Student: How does the starting antibody Fv sit on this DUF3375 family protein from Gammaproteobacteria?

Target: MKQRARIARYRTLREQPLWKLLAADQAPEVIGLLQTLLLDSERRLPASVLHERLQRMLDELNVDQLLRELPRTAQVYIAHWLTQGWLERRLPEGAQQEEYELSTQAIQAIRFADGLEWTVRI

Starting design: VH: EVQLVESGGGLVQPGGSLRLSCAASGFTSKIYEDHWVRQAPGKGLEWVASIFHHDGNTYYADSVKGRFTISADTSKNTAYLQMNSLRAEDTAVYYCARIVYDFDKDYDDEGEYWGQGTLVTVSS VL: DIQMTQSPSSLSASVGDRVTITCRASQDIYYYLAWYQQKPGKAPKLLIYSATYLQSGVPSRFSGSRSGTDFTLTISSLQPEDFATYYCQQFDSSTQLYTFGQGTKVEIK

Co-folded model of the target and the binder:
Amino acid sequence: MKQRARIARYRTLREQPLWKLLAADQAPEVIGLLQTLLLDSERRLPASVLHERLQRMLDELNVDQLLRELPRTAQVYIAHWLTQGWLERRLPEGAQQEEYELSTQAIQAIRFADGLEWTVRI
Amino acid sequence: EVQLVESGGGLVQPGGSLRLSCAASGFTSKIYEDHWVRQAPGKGLEWVASIFHHDGNTYYADSVKGRFTISADTSKNTAYLQMNSLRAEDTAVYYCARIVYDFDKDYDDEGEYWGQGTLVTVSS
Amino acid sequence: DIQMTQSPSSLSASVGDRVTITCRASQDIYYYLAWYQQKPGKAPKLLIYSATYLQSGVPSRFSGSRSGTDFTLTISSLQPEDFATYYCQQFDSSTQLYTFGQGTKVEIK
Repeated sequence: MKQRARIARYRTLREQPLWKLLAADQAPEVIGLLQTLLLDSERRLPASVLHERLQRMLDELNVDQLLRELPRTAQVYIAHWLTQGWLERRLPEGAQQEEYELSTQAIQAIRFADGLEWTVRI
Repeated sequence: EVQLVESGGGLVQPGGSLRLSCAASGFTSKIYEDHWVRQAPGKGLEWVASIFHHDGNTYYADSVKGRFTISADTSKNTAYLQMNSLRAEDTAVYYCARIVYDFDKDYDDEGEYWGQGTLVTVSS
Repeated sequence: DIQMTQSPSSLSASVGDRVTITCRASQDIYYYLAWYQQKPGKAPKLLIYSATYLQSGVPSRFSGSRSGTDFTLTISSLQPEDFATYYCQQFDSSTQLYTFGQGTKVEIK
């Protein structure tokens, strides 16, 4: 009885954005891009700025065929990351365009992954 | 089964207007874009316009910018191409195409799909 | 504006021949190039995306490669069903616009 209830709970929890990001096949690439775009310096970006910066980063990754893990465009990835709950968008009152930021769970996932280097060092 | 069907082609005089439709059926994907591509008789392919449905952004070839408008009605699963100020050089078969991005575990939904084309003739 | 120069404009080849078709971009387009096949009276069919990736359901005799701004479609052993016109298509990531090459007609002789 207890084990069945625990399994059912974790099956529900794995649908959370944090779990989905860490479990994603391309997690290293996505985490690296999201951290660079929306965690290192600016926590919020206008839609046009996010699109241009992400597209530039993807173009640079596309130069080396061995590192072509993200073959789609910025527009496609932004849509996907919104659907996964890793990005959030809002239109602040009086703003000219939507702004994007990391969701709370995406920040937690990125910080957890970044912290793994500390847990493996002796 | 996924399908795209164009309609609305026909004969129109220079300066006239037409609206093409691209009816989609059988698609389940959340992230996709629709394109219009035309081919003048005996000529190569020319990309015309695209719409990215998730954000509503649209893009146009310079040859049609300001005269053509791509749009969509997601409740009808249909994309449109409104063609105004038509010219003889707009005479072509117009294809719609859909690019589908499937990030879920079902990779069979990802792909590129084309309709049969609809003929637009612009002639005096 | 990115221009695509596709060559040759036409070619004749025998069944079993190795066929190569080239597209050259006027500026760097990274790997943002696709190859299409079109048979008379039919819609185009995607063969290769991202310059080198074979589309699902396309025979393995088709392949794509890139060297700088030069892109090549190769058919390793031409089959009778490969009679068609082939187009490259580039994507300009700065403008989000697409451009087709002029096409290459492949005739089986």

Tutor: It lies against a mostly helical face. VH covers Arg72 to Leu82, largely with aromatic side chains, while VL runs from His51 to Thr73. Binder residues carry VH or VL, numbered sequentially along each chain; the rest are the target's. All structures and binding outcomes here are predictions, with no measurements behind them.

Student: Would one anticipate weaker predicted binding from VH aspartate 55 to leucine, VH asparagine 57 to phenylalanine and VL tyrosine 30 to phenylalanine?

Tutor: No, better binding is predicted, making this the working design. VH Leu55 trades a hydrogen bond to Gln75 for packing on Ile78, VH Phe57 rests against His51 and Gln75, and VL Phe30 keeps the same neighbours. Added nonpolar contact may help, though no substitution can be credited alone.

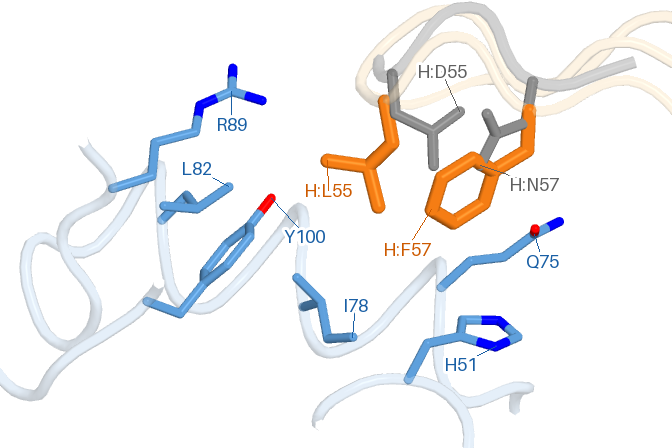
VH aspartate 55 to leucine and asparagine 57 to phenylalanine near His51, Gln75 and Ile78, with old side chains gray, new ones orange and target residues blue. These views use one predicted model apiece and draw its polar contacts as dashes; the discussion ignores those that don't recur across predictions.

Student: Does VH glutamate 110 to valine make the binder less sticky?

Tutor: No, it is predicted to be about equally sticky, so glutamate stays. Packing by VH Val110 and VL Tyr49 replaces the salt bridge to Arg72, suggesting that charge pair is dispensable.

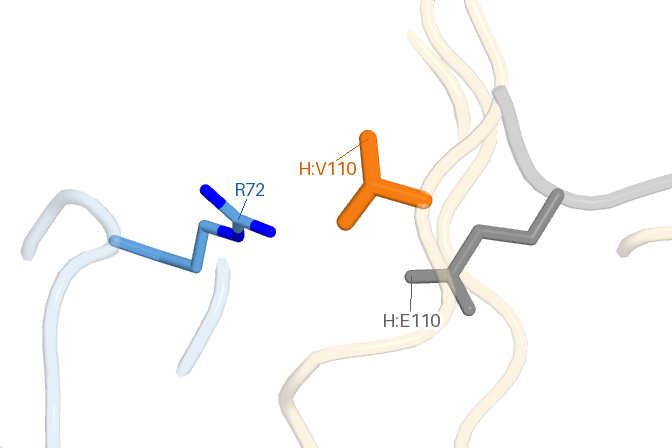
VH glutamate 110 to valine beside Arg72, with the old binder overlaid on the new pose.

Student: Would VH isoleucine 31 to methionine with VL serine 50 to alanine tighten or loosen the grip?

Tutor: Likely neither, by prediction, and neither is kept. VH Met31 covers Ala79 and His80 as isoleucine does, while the backbone hydrogen bond of VL 50 shifts from Arg68 to Gln65.

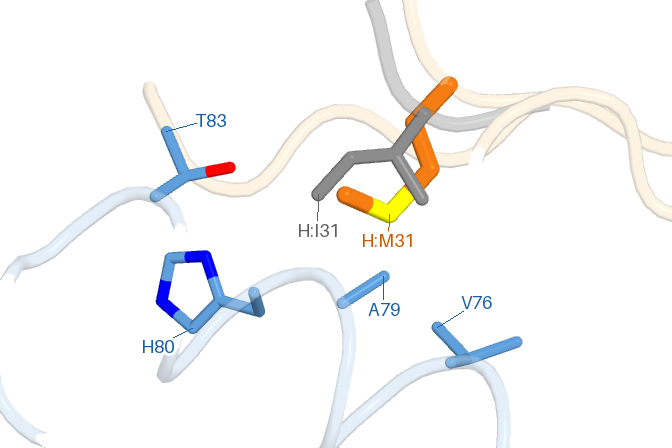
VH isoleucine 31 to methionine near Ala79 and His80.

Student: Does VL tyrosine 53 to glutamate with VL phenylalanine 91 to glutamine do anything to binding?

Tutor: Yes, it greatly weakens predicted binding. VL Glu53 swaps packing on Arg68 for a salt bridge, and VL Gln91 lets go of Thr73. The charge pair apparently cannot repay losing both rings.

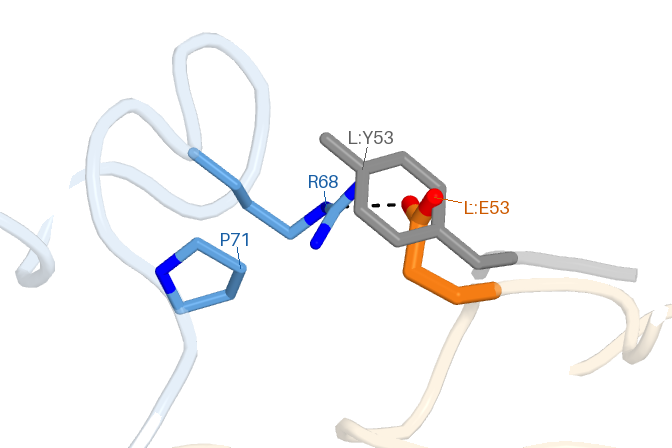
VL tyrosine 53 to glutamate near Arg68 and Pro71.

Student: Would one anticipate weaker predicted binding from VH isoleucine 31 to threonine, VH histidine 54 to valine and VL phenylalanine 30 to tyrosine?

Tutor: Yes, predicted binding is weaker. VH Val54 adds a backbone hydrogen bond to Arg89 and VL Tyr30 packs as before, but the smaller, polar VH Thr31 only grazes Ala79 and His80, a plausible cost.

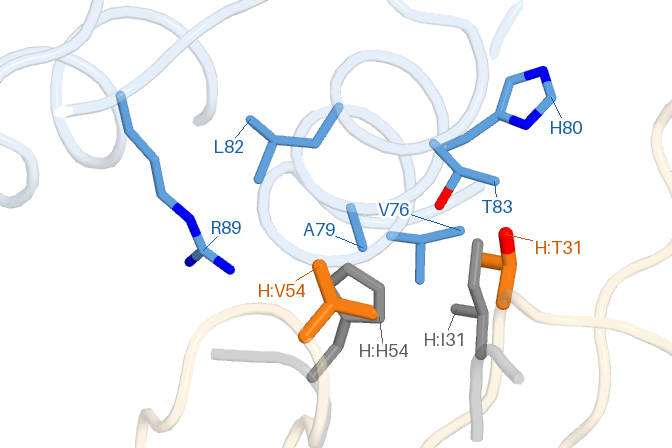
VH histidine 54 to valine and isoleucine 31 to threonine near Ala79, His80 and Arg89.

Student: Does VL glutamine 96 to tyrosine make it less sticky?

Tutor: No, it is predicted to be stickier, and becomes the working design. Glutamine packs only on His51. Tyrosine also reaches Gln55, Thr73 and Gln75, and hydrogen-bonds to His51, Gln55 and the Ala74 backbone. A ring with a polar tip seems to suit this site.

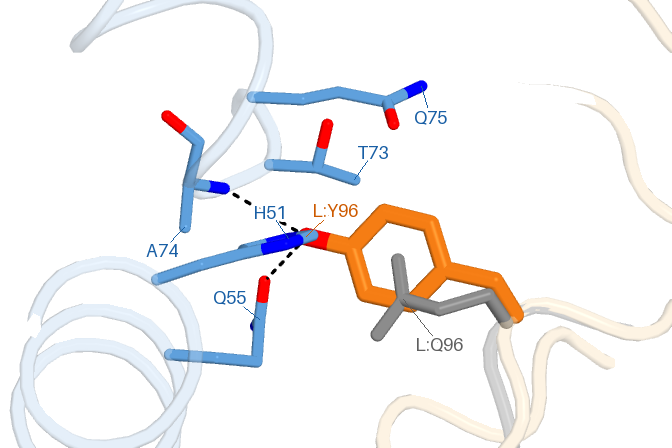
VL glutamine 96 to tyrosine among His51, Gln55, Thr73, Ala74 and Gln75.

Student: Would VL tyrosine 96 to leucine tighten or loosen the grip?

Tutor: Loosen it, in the model, so tyrosine stays. Leucine retains only the packing on His51 and none of the hydrogen bonds, so hydrophobicity alone appears insufficient.

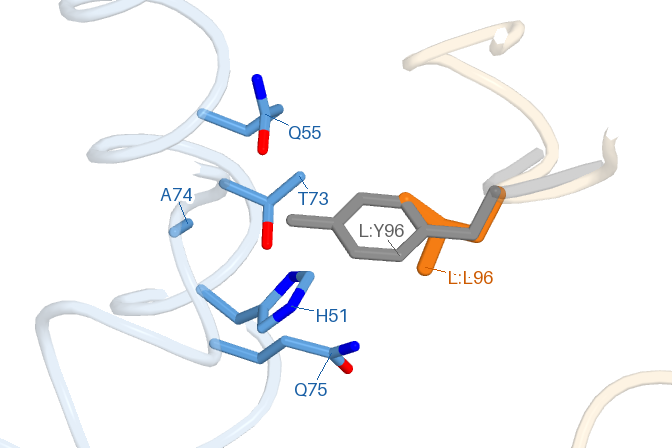
VL tyrosine 96 to leucine near His51, Gln55 and Ala74.

Student: Does VH histidine 54 to methionine with VH phenylalanine 57 to asparagine affect binding?

Tutor: Yes, it strengthens predicted binding, and both enter the working design. VH Met54 extends from Ala79 to Thr83 and gains a backbone hydrogen bond to Arg89, while VH Asn57 replaces packing on Gln75 with a hydrogen bond. Either could contribute, though valine's Arg89 bond comes in a design predicted to be weaker, so that bond guarantees nothing.

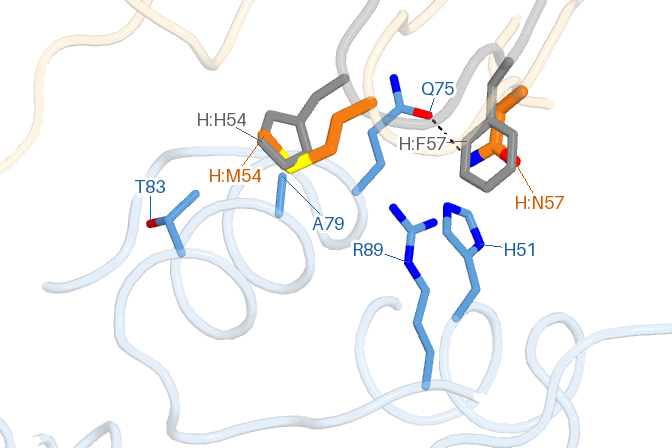
VH histidine 54 to methionine and phenylalanine 57 to asparagine near Gln75, Ala79, Thr83 and Arg89.

Student: Would one anticipate weaker predicted binding from VH methionine 54 to histidine with VL tyrosine 96 to leucine?

Tutor: Yes, it is expected to be weaker. VH His54 loses Thr83 and Arg89, and VL Leu96 just brushes His51. Leucine is already unfavorable alone, so histidine's share is unclear.

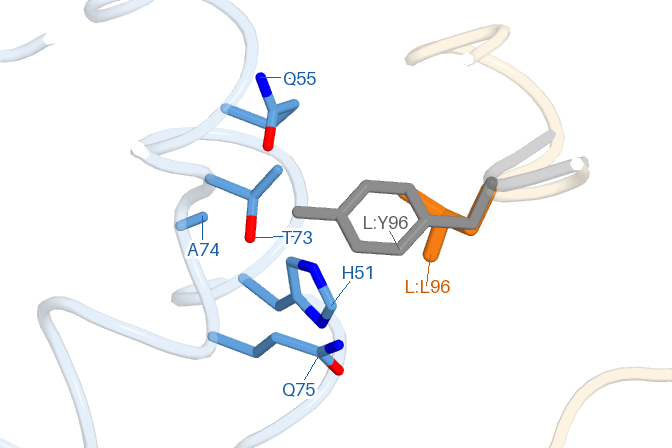
VL tyrosine 96 to leucine near His51, Thr73 and Gln75.

Student: Is it less sticky with VL serine 93 to glutamine and VL tyrosine 96 to serine?

Tutor: Yes, less sticky by prediction. VL Gln93 keeps Gln55 but drops the hydrogen bonds to Arg56 and Asp59. VL Ser96 has a hydroxyl, yet seems too short to reach tyrosine's partners.

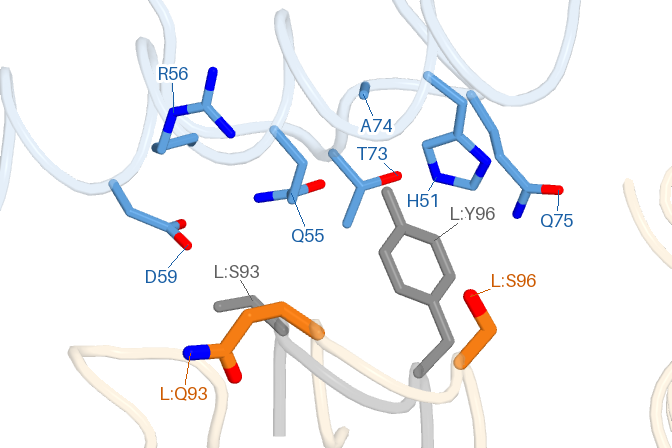
VL tyrosine 96 to serine and serine 93 to glutamine near His51, Gln55, Arg56 and Asp59.

Student: Would VL tyrosine 32 to serine, VL serine 94 to glutamate and VL tyrosine 96 to threonine tighten or loosen the grip?

Tutor: The modelled grip loosens. VL Ser32 loses Asp59, VL Glu94 finds no lasting partner despite nearby Arg56, and VL Thr96 only skims His51 and Gln75. Both shortened side chains probably leave gaps.

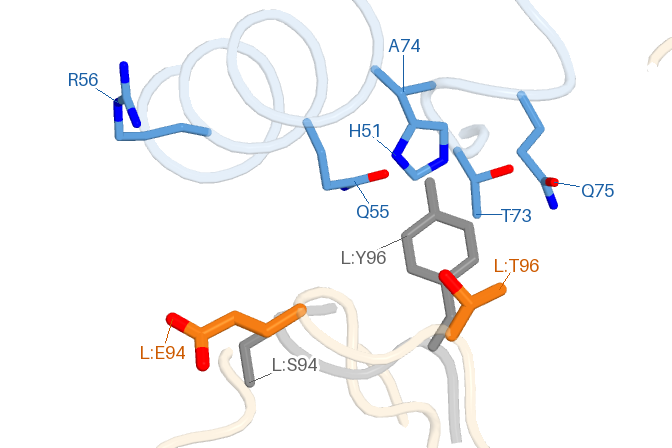
VL tyrosine 96 to threonine and serine 94 to glutamate near His51, Arg56 and Gln75.

Student: Does VH leucine 55 to proline with VL tyrosine 31 to threonine change binding?

Tutor: Yes, predicted binding falls sharply. VH Pro55 gives up packing on Gln75 and Ile78, and VL Thr31 loses tyrosine's hold on Gln65 and Arg68. VH Met54 also loses its Arg89 bond, perhaps because proline constrains the loop.

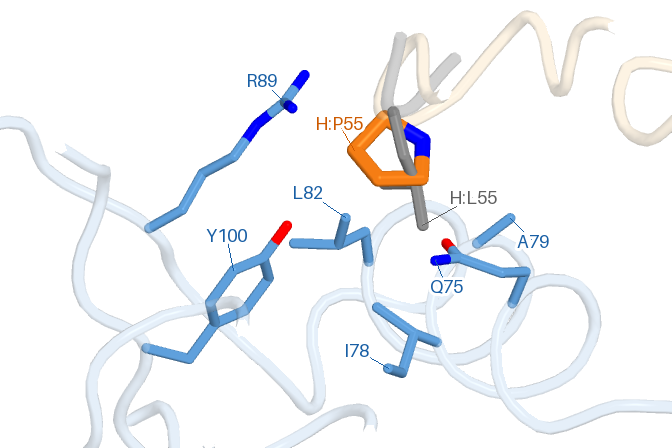
VH leucine 55 to proline near Gln75, Ile78 and Arg89.

Student: Would one anticipate weaker predicted binding from VH phenylalanine 52 to arginine?

Tutor: Yes, binding is predicted to weaken. Arginine hydrogen-bonds to Thr73 but abandons the ring's packing on Gln75, Val76 and Ala79, a largely nonpolar patch that probably suits a charge poorly.

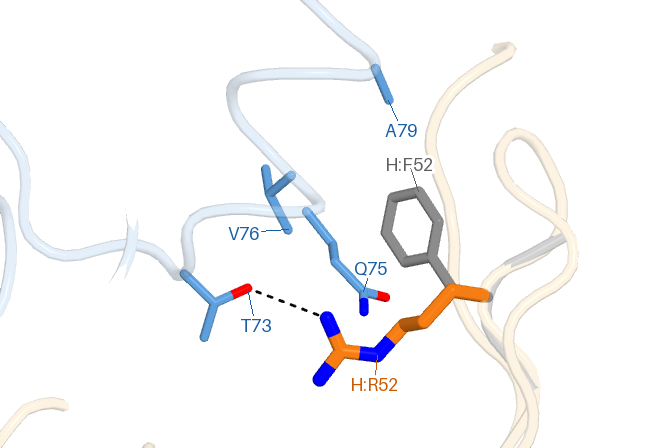
VH phenylalanine 52 to arginine near Thr73, Gln75, Val76 and Ala79.

Student: Is it less sticky with VL tyrosine 31 to glutamine, VL tyrosine 53 to alanine and VL tyrosine 96 to proline?

Tutor: Yes, it is computed to be less sticky. VL Gln31 leaves Gln65 and Arg68 for Asn62, VL Ala53 loses Arg68, and VL Pro96 holds nothing steadily. Any of the missing rings could matter.

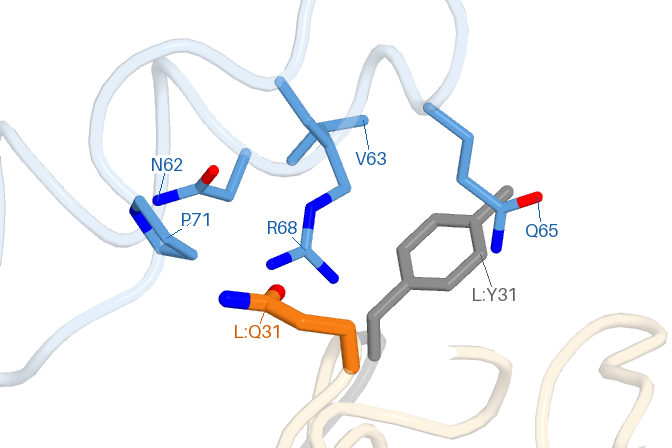
VL tyrosine 31 to glutamine near Asn62, Gln65 and Arg68.

Student: Would VH phenylalanine 52 to tryptophan with VH tyrosine 59 to lysine tighten or loosen the grip?

Tutor: Loosen it greatly, the model says. VH Trp52 packs on the same residues as phenylalanine, and VH Lys59 loses only glancing contact with His51 and Gln75. The contacts do not explain so large a drop.

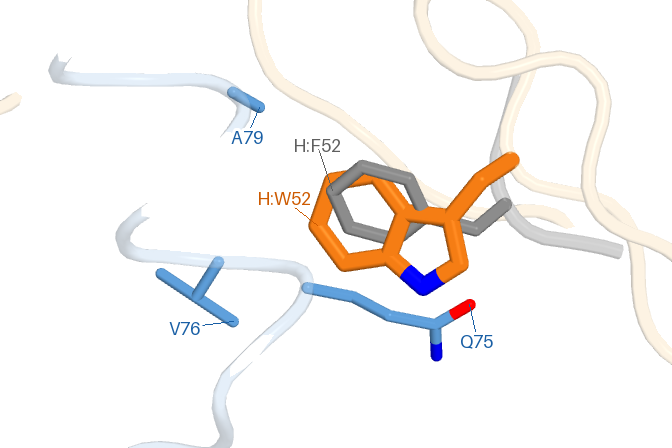
VH phenylalanine 52 to tryptophan near Gln75, Val76 and Ala79.

Student: Do VH phenylalanine 52 to tyrosine, VH leucine 55 to lysine and VL tyrosine 53 to serine affect binding?

Tutor: Yes, predicted binding is far weaker. VH Tyr52 loses Ala79, VH Lys55 slips off Gln75 and Ile78, and VL Ser53 hardly reaches Arg68. Lysine's charge may also sit badly near Arg89.

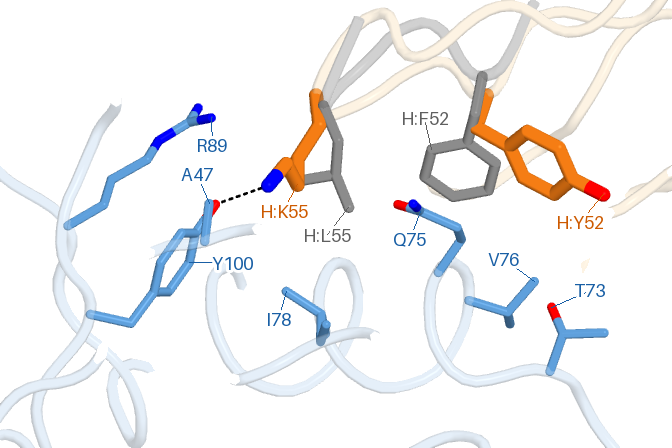
VH leucine 55 to lysine and phenylalanine 52 to tyrosine near Gln75, Val76, Ile78 and Arg89.

Student: Which design comes out best?

Tutor: The one with VH Met54, VH Leu55, VL Phe30 and VL Tyr96, with VH 57 back at asparagine. Its interface is confidently modelled, and its predicted binding is far better than the start's.

Final design: VH: EVQLVESGGGLVQPGGSLRLSCAASGFTSKIYEDHWVRQAPGKGLEWVASIFHMLGNTYYADSVKGRFTISADTSKNTAYLQMNSLRAEDTAVYYCARIVYDFDKDYDDEGEYWGQGTLVTVSS VL: DIQMTQSPSSLSASVGDRVTITCRASQDIFYYLAWYQQKPGKAPKLLIYSATYLQSGVPSRFSGSRSGTDFTLTISSLQPEDFATYYCQQFDSSTYLYTFGQGTKVEIK

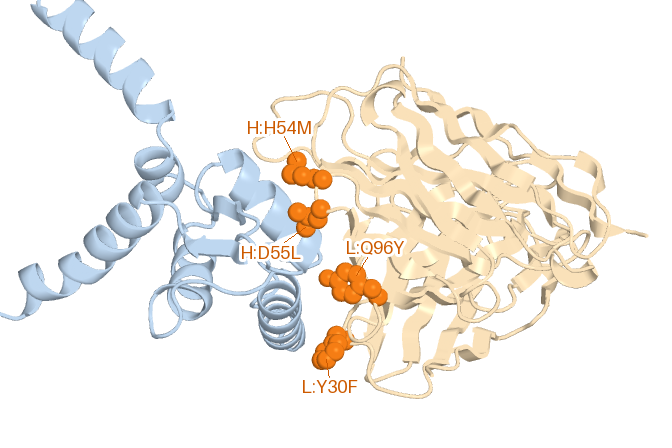
The whole final complex, target pale blue and binder pale orange, with side chains that differ from the start as orange spheres.

Student: What does this target want from a binder?

Tutor: Most clearly, the predictions favor tyrosine at VL 96, packing and hydrogen-bonding between His51 and Gln75, and phenylalanine over arginine at VH 52, against Val76 and Ala79.

Combined substitutions point, less certainly, to nonpolar side chains at VH 31, 54 and 55 along Ile78 to Thr83, and asparagine at VH 57 for Gln75. They also favor keeping VL Tyr31 and VL Tyr53 on Arg68, VL Tyr32 and VL Ser93 on Asp59, and VL Phe91 on Thr73. VH Tyr101 and VH Phe103 cover Arg72 and Val76 but are untested.

The predictions discourage shrinking the contacting rings, trading them for charges, or putting proline or lysine at VH 55.